# Fitting a minibinder to a Streptomyces helix-turn-helix regulator

The target is a helix-turn-helix transcriptional regulator from Streptomyces, or possibly one domain of it. Its site combines helices and neighboring loops, with both nonpolar and charged side chains.

Target sequence: MATTLRFCADVLTKKAESVGDLTHHAIAQRAGVRESTISRLIAGRTVPTVATLFAVADAYGIDIDDLVTGRISRPAATALSPHHHGEKVPA

Starting minibinder, 94 residues: DPADELFDRAIRRILRAFSRLYRRIKRIARRGDRGVREELRDILREIAELAPRAMRELSRFSEEQRRELKELIREIVRDLIREVRRDLRRAAAQ

Predicted complex (target, then binder):
Amino acid sequence: MATTLRFCADVLTKKAESVGDLTHHAIAQRAGVRESTISRLIAGRTVPTVATLFAVADAYGIDIDDLVTGRISRPAATALSPHHHGEKVPA
Amino acid sequence: DPADELFDRAIRRILRAFSRLYRRIKRIARRGDRGVREELRDILREIAELAPRAMRELSRFSEEQRRELKELIREIVRDLIREVRRDLRRAAAQ
């Protein structure tokens, strides 16, 4: 558990945007994986298989080091899906 | 923490080595020529050699860290072999 890979979704989405892939469908098509796999991965709902990790890295020419954070034992993803901090509007 | 930094570096070295092998698998498979099957079989042999080499580098880590790295290597190897076998089946069907 503590050593499961932690996927850096922002690295993938920024690289995808740079080549015009603006939807999860477009990313899935380029990487040769199911769209649902991409959606869950980017939402932080699943730990990627190694095959998925390597497929997205190959599809976009992303250095594998940039897709994986630190020791991959960070607990942050398990508690954070309900937070939308950037959408709070100060009144 | 220096111990966590060594562990992170080991994970990254393992991922880099096997990621390069994955890219080679896919580049070979995309060619679709007669040499693809023999080259993919050569890669299965390379995986068999690379995995024990990676596991020998684990002696400097704690028992817990070694277990975690071995699990990672085993997962990677299983996934790569599955990809190669899938690509071999596709090459044979052509």

None of these binders has been made or assayed, so every structure and outcome is a prediction. Each step alters the working design, the best one so far.

## Where binder helices 1 and 3 meet the site

Binder Tyr22, on helix 1, lies against the target's Phe54, Ala55 and Asp58. What happens when Y22F removes its hydroxyl? Predicted binding is about the same, and tyrosine stays. Phenylalanine meets the same residues, suggesting that the hydroxyl adds little.

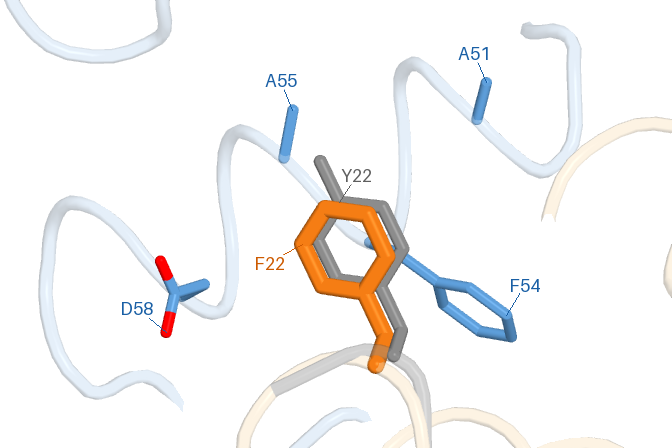
Y22F beside target Phe54, Ala55 and Asp58, with the old side chain gray, the new one orange and target residues blue. Each close-up shows one of several predicted models, with close polar atoms joined by dashes; the text counts only contacts that most of the models share.

On helix 3, binder Glu75 rests on target Val50. How does the charge reversal E75R fare? It comes out behind in the prediction and is dropped. Arginine finds no lasting partner, and binder Arg23 loses its hydrogen bond to the backbone of target Ile62. Both losses may contribute.

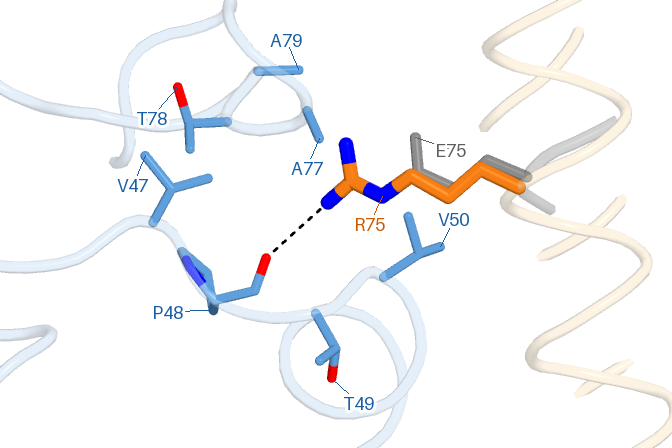
E75R near target Val47, Pro48, Thr49 and Val50.

Binder Ile11 has no consistent contact with the target. What does the larger ring of I11Y do? The score hardly moves, so isoleucine remains. Tyrosine reaches target Met1, Thr3 and Leu5, but contacts with target Gly70, Ala51 and Phe54 are lost elsewhere, perhaps cancelling the gain.

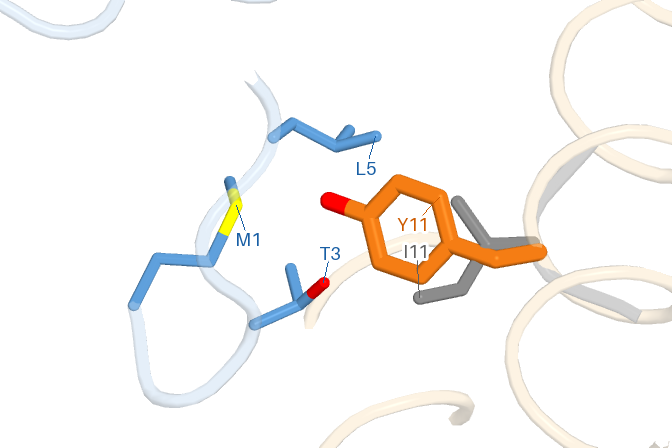
I11Y with target Met1, Thr3 and Leu5, the old binder overlaid on the new pose.

Binder Asp8 touches target Gly70 and Arg71 and hydrogen-bonds to the latter's backbone. What follows from D8V? Predicted binding is stronger, and Val8 enters the working design. Valine keeps only the Gly70 contact, while binder Glu68 gains packing against target Ala2 and hydrogen bonds to Thr4 and the Thr3 backbone. The benefit may therefore be indirect.

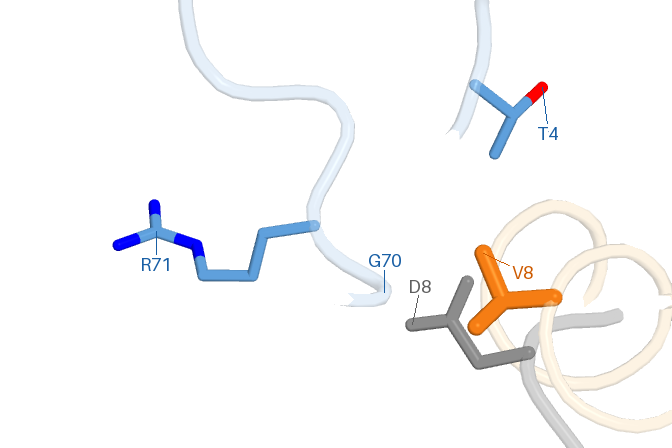
D8V beside target Thr4, Gly70 and Arg71.

## Around the target's Phe54 and Val50

Binder Ser19 sits against target Phe54 and Ile64. How does the site respond to the much bulkier S19F? The replacement is predicted to stabilize the complex and is carried forward. The ring keeps both partners and adds target Ala57 and Asp58. It probably covers surface that serine cannot reach, outweighing packing lost by binder Arg23 and Asp79.

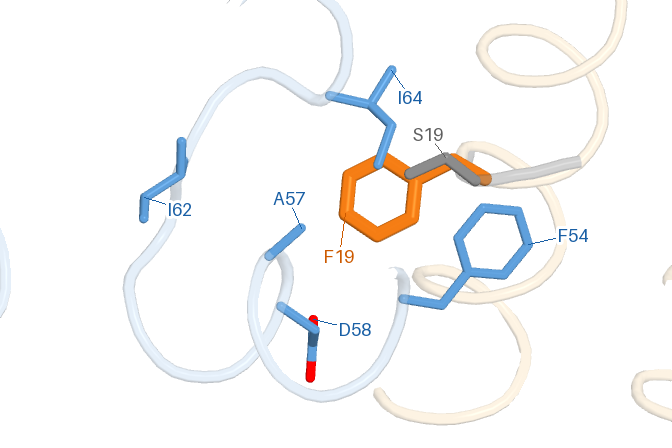
S19F among target Phe54, Ala57, Asp58 and Ile64.

Binder Arg23 now only grazes target Asp58, while binder Glu75 touches target Val50 and hydrogen-bonds to its backbone. What comes of R23W/E75R? The pair is far inferior by the score and is discarded. Both new side chains make only glancing contacts, and binder Phe19 loses target Ile64. Arginine cannot accept a hydrogen bond as glutamate does, which may matter, but tryptophan's share is unknown.

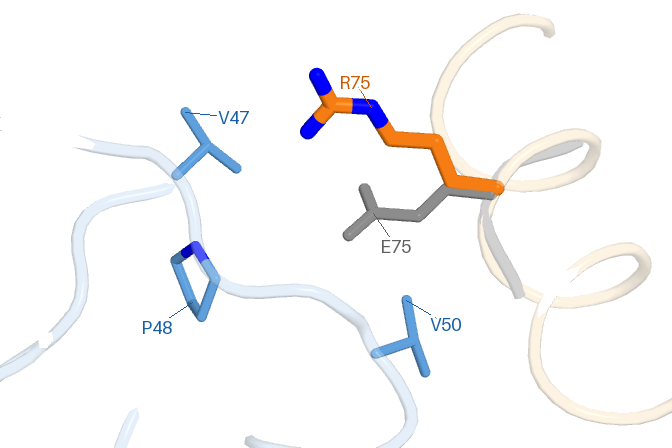
E75R near target Val47, Pro48 and Val50, the old binder overlaid on the new pose.

Binder Phe18 leans on target Phe54. What if F18I trades its ring for a branched chain? Predicted binding is much weaker, so Phe18 stays. Isoleucine still meets Phe54, but binder Leu15 loses target Leu53 and Phe54, and binder Tyr22 loses target Asp58. The ring seems to help seat its neighbors.

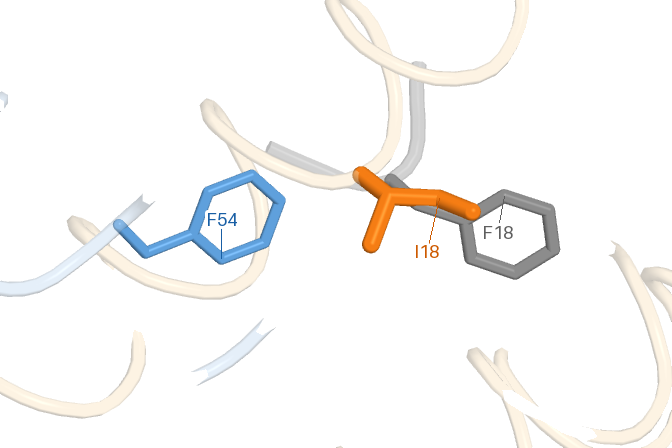
F18I against target Phe54, the old binder overlaid on the new pose.

Binder Leu72 just brushes target Val50. Where does L72F leave the design? It is about level in the prediction and is not adopted. Phenylalanine reaches target Met1 and Ala2, but chain ends are often mobile, so these contacts may be worth little.

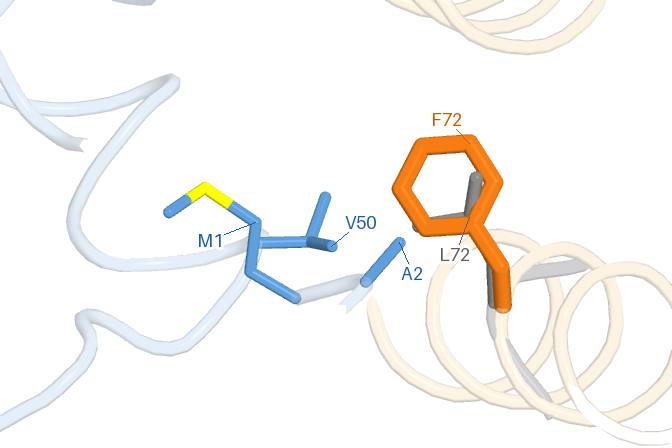
L72F with target Met1, Ala2 and Val50, the old binder overlaid on the new pose.

Binder Leu15 nestles against target Leu53 and Phe54. What is the effect of L15R? It is predicted to destabilize the complex, and leucine is retained. Arginine meets target Val68 instead, and binder Arg12 loses its hydrogen bonds to the target backbone. A charged group probably suits this nonpolar patch poorly.

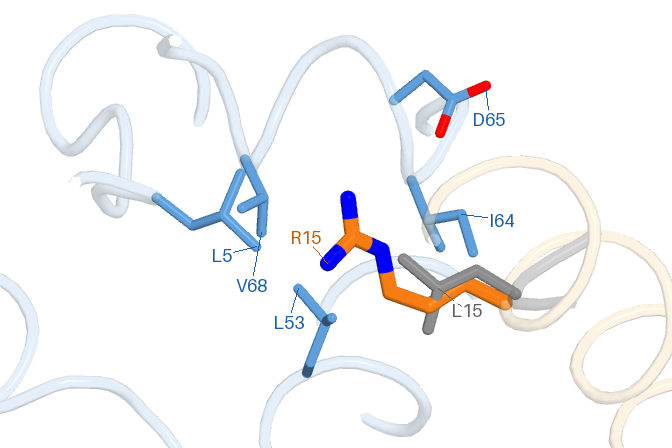
L15R near target Leu53, Phe54 and Val68, the old binder overlaid on the new pose.

Binder Asp4 currently lacks a regular partner, whereas binder Phe19 spans target Phe54, Ala57, Asp58 and Ile64. How does D4W/F19I compare? It comes out far behind in the prediction, and neither replacement is kept. Tryptophan finds target Ile72, isoleucine gives up Ala57 and Asp58, and the binder shifts on the target. Reduced coverage at position 19 is a plausible cause, though either change could be responsible.

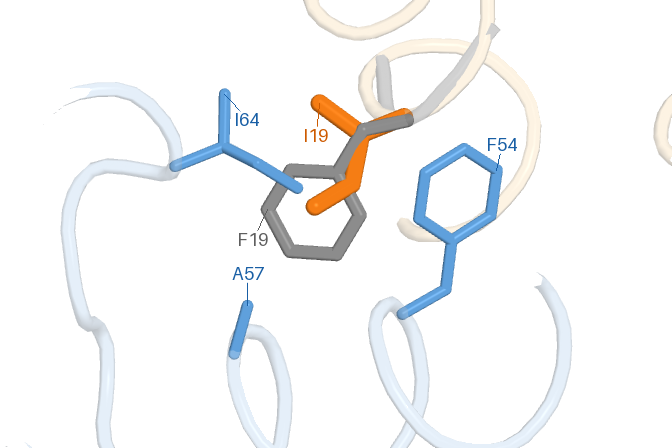
F19I with target Phe54, Ala57 and Ile64, the old binder overlaid on the new pose.

Binder Tyr22 now contacts target Phe54 and Asp58. What does Y22H bring? The variant is inferior by the score and is set aside. Histidine keeps both contacts, but salt bridges from binder Arg12 and Arg30 to target Asp65 and Asp58, respectively, disappear. Since phenylalanine is tolerated here, a larger, less polar ring than histidine's may be what counts.

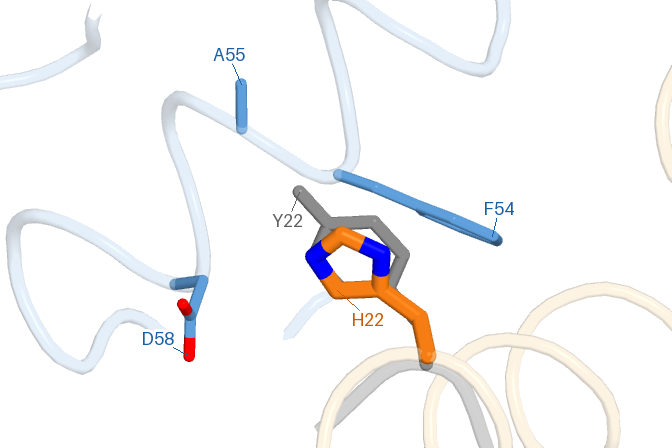
Y22H beside target Phe54, Ala55 and Asp58.

## The target's loops and adjoining helices

Binder Val8 lies on target Gly70. What happens when V8E puts an acid here again? Predicted binding is essentially unchanged, and valine stays. Glutamate also rests on Gly70, so valine's advantage over aspartate is unlikely to come simply from removing a charge.

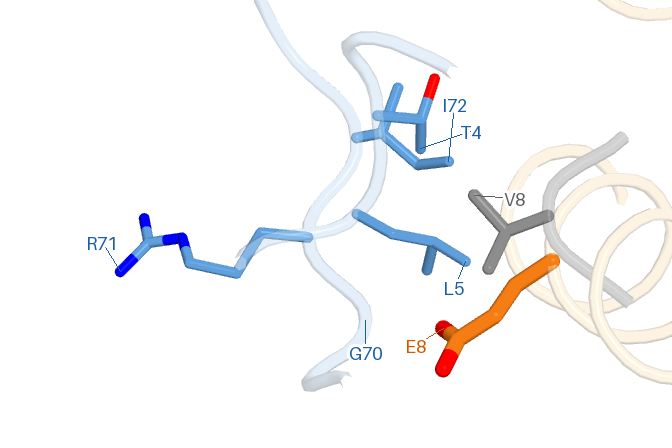
V8E near target Gly70, Arg71 and Ile72.

Binder Glu75 holds target Val50 through packing and a backbone hydrogen bond. How does the nonpolar ring of E75F do there? It is predicted to destabilize the complex greatly and is rejected. Phenylalanine merely skims target Met1, and binder Arg12 loses its salt bridge. Together with the arginine result, this suggests that the position needs a hydrogen-bond acceptor, despite its nonpolar neighbor.

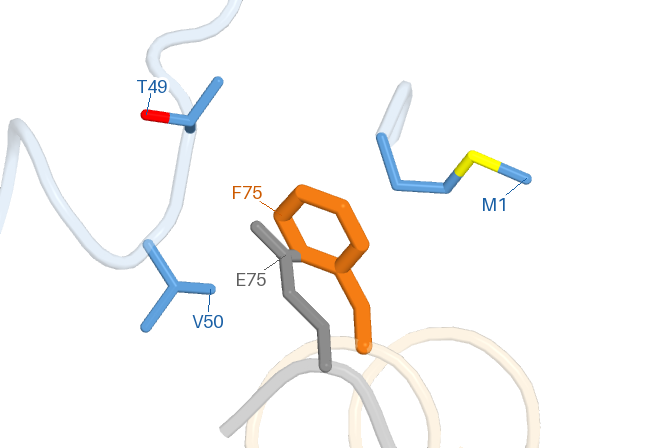
E75F with target Met1, Thr49 and Val50.

Binder Glu68 is at this point only lightly in touch with target Ala2 and Thr4. Does E68R change anything? The two designs score about alike, so glutamate remains. Arginine makes similarly faint contact with target Met1 and Thr4, and charge appears to matter little here.

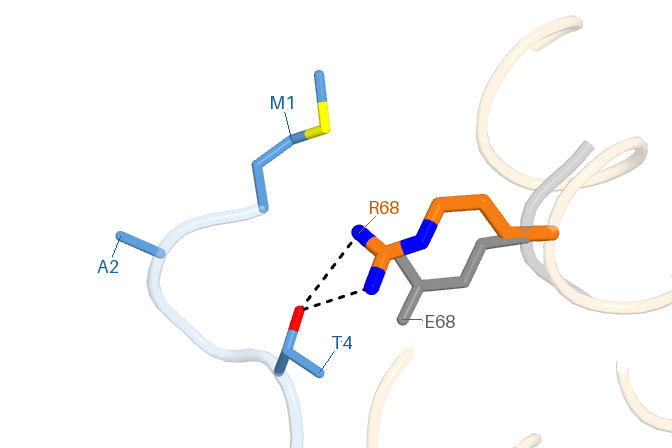
E68R near target Met1, Ala2 and Thr4.

What if L15A shortens the binder leucine that meets target Leu53 and Phe54? Predicted binding is far weaker, and the working design stands. Alanine scarcely reaches Phe54, and binder Arg30 loses its salt bridge to target Asp58. A methyl group is probably too small to fill the space.

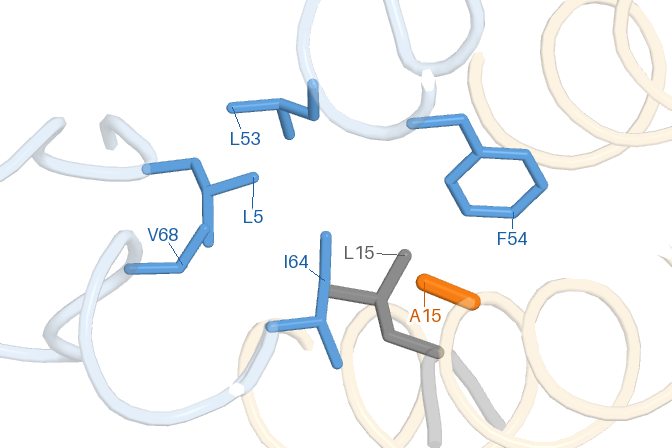
L15A among target Leu53, Phe54, Ile64 and Val68.

Binder Ile11 now touches target Leu5. Binder Arg12 forms a salt bridge with target Asp65 and hydrogen-bonds to the backbones of Asp65 and Val68. What results from I11Y/R12Y? The pair falls behind in the prediction and is not kept. Tyr11 still meets Leu5, while Tyr12 lies against Asp65 and Val68 and bonds to the target backbone at Val68 and Gly70. I11Y alone is neutral in an earlier design, so the missing salt bridge is the likelier cause.

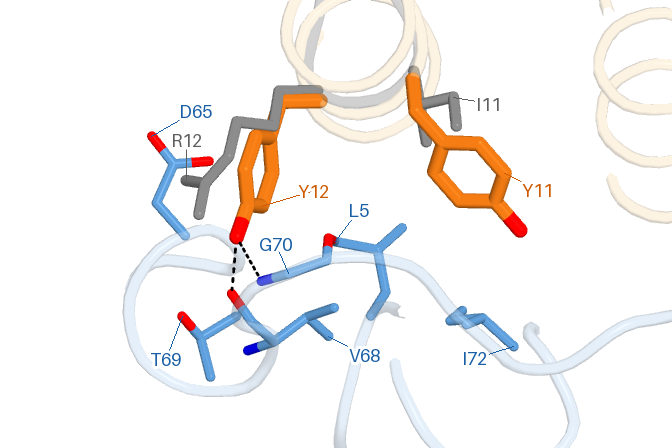
I11Y/R12Y with target Leu5, Asp65, Val68 and Gly70, the old binder overlaid on the new pose.

How does the design fare when L15G removes the binder side chain facing target Leu53 and Phe54? It is greatly inferior by the score, so leucine stays. Glycine hardly contacts Phe54. As with alanine, lost packing is the probable reason, and glycine may also loosen the helix.

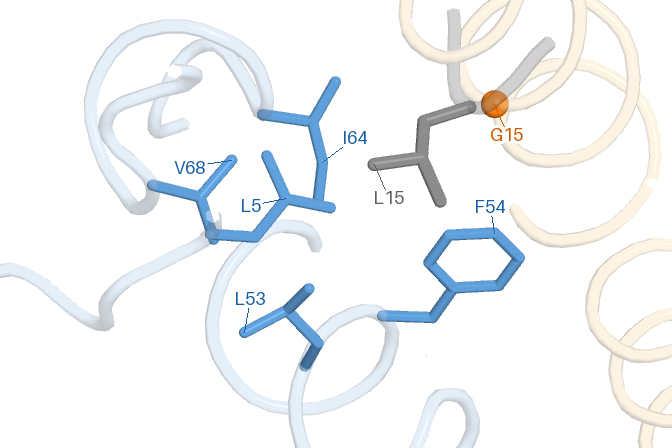
L15G among target Leu53, Phe54, Ile64 and Val68.

## The binder's helix faces and loop

Binder Ile11 and Ile76 rest on target Leu5 and Val50, respectively. What does I11Q/I76A do? It comes out ahead in the prediction, and both replacements join the working design. Glutamine keeps the Leu5 contact, alanine only brushes Val50, and binder Asp79 regains target Ala51. Helix 3 may settle differently, but the contacts offer no clear explanation, and neither replacement can be credited alone.

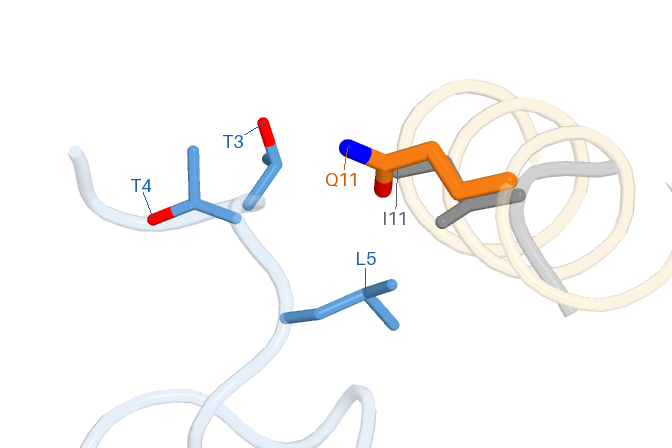
I11Q beside target Thr3, Thr4 and Leu5.

Binder Arg34 sits in a loop, without a persistent target contact. What does reversing its charge with R34D do? Predicted binding stays much the same, and arginine is retained. Aspartate finds no partner either, which probably explains the indifference.

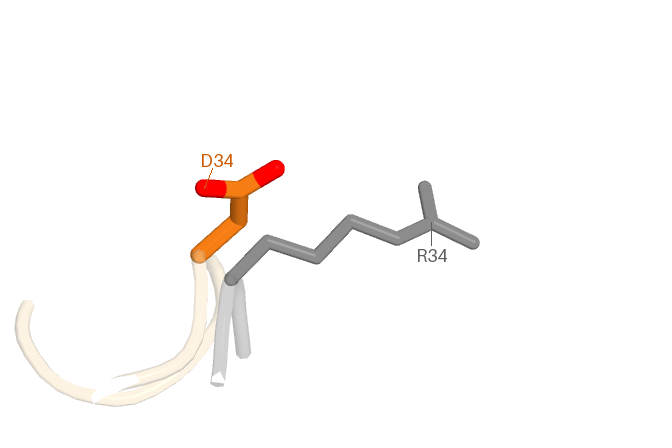
R34D, with no target residue near enough to be drawn.

## The interface as a whole

The best design overall carries D8V/I11Q/S19F/I76A. It is far superior to the start by the score, and its interface is modelled with confidence.

Final sequence: DPADELFVRAQRRILRAFFRLYRRIKRIARRGDRGVREELRDILREIAELAPRAMRELSRFSEEQRRELKELIREAVRDLIREVRRDLRRAAAQ

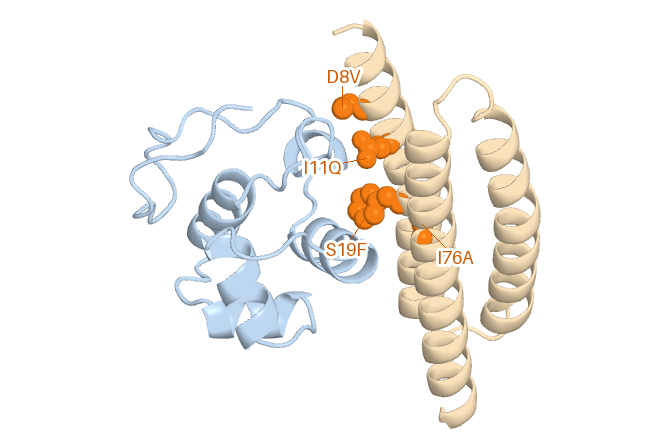
The final complex, with the target pale blue, the binder pale orange and side chains that differ from the start as orange spheres.

The predictions favor a nonpolar cluster around target Phe54: leucine at binder position 15, phenylalanine at 18 and 19, and tyrosine or phenylalanine at 22, with binder Leu80 alongside. Polar contacts border this cluster. Binder Arg12 and Arg16 pair with target Asp65, binder Arg30 pairs with target Asp58, and binder Glu75 bonds to the backbone of target Val50.

Elsewhere on the binder, they favor valine or glutamate over aspartate at 8, and Gln11 together with Ala76, while the replacements tried at 34, 68 and 72 make little difference. They argue against shrinking or charging Leu15, exchanging the ring at 18 for isoleucine, placing histidine at 22, replacing Glu75 with arginine or phenylalanine and, less certainly, giving up the charge of Arg12.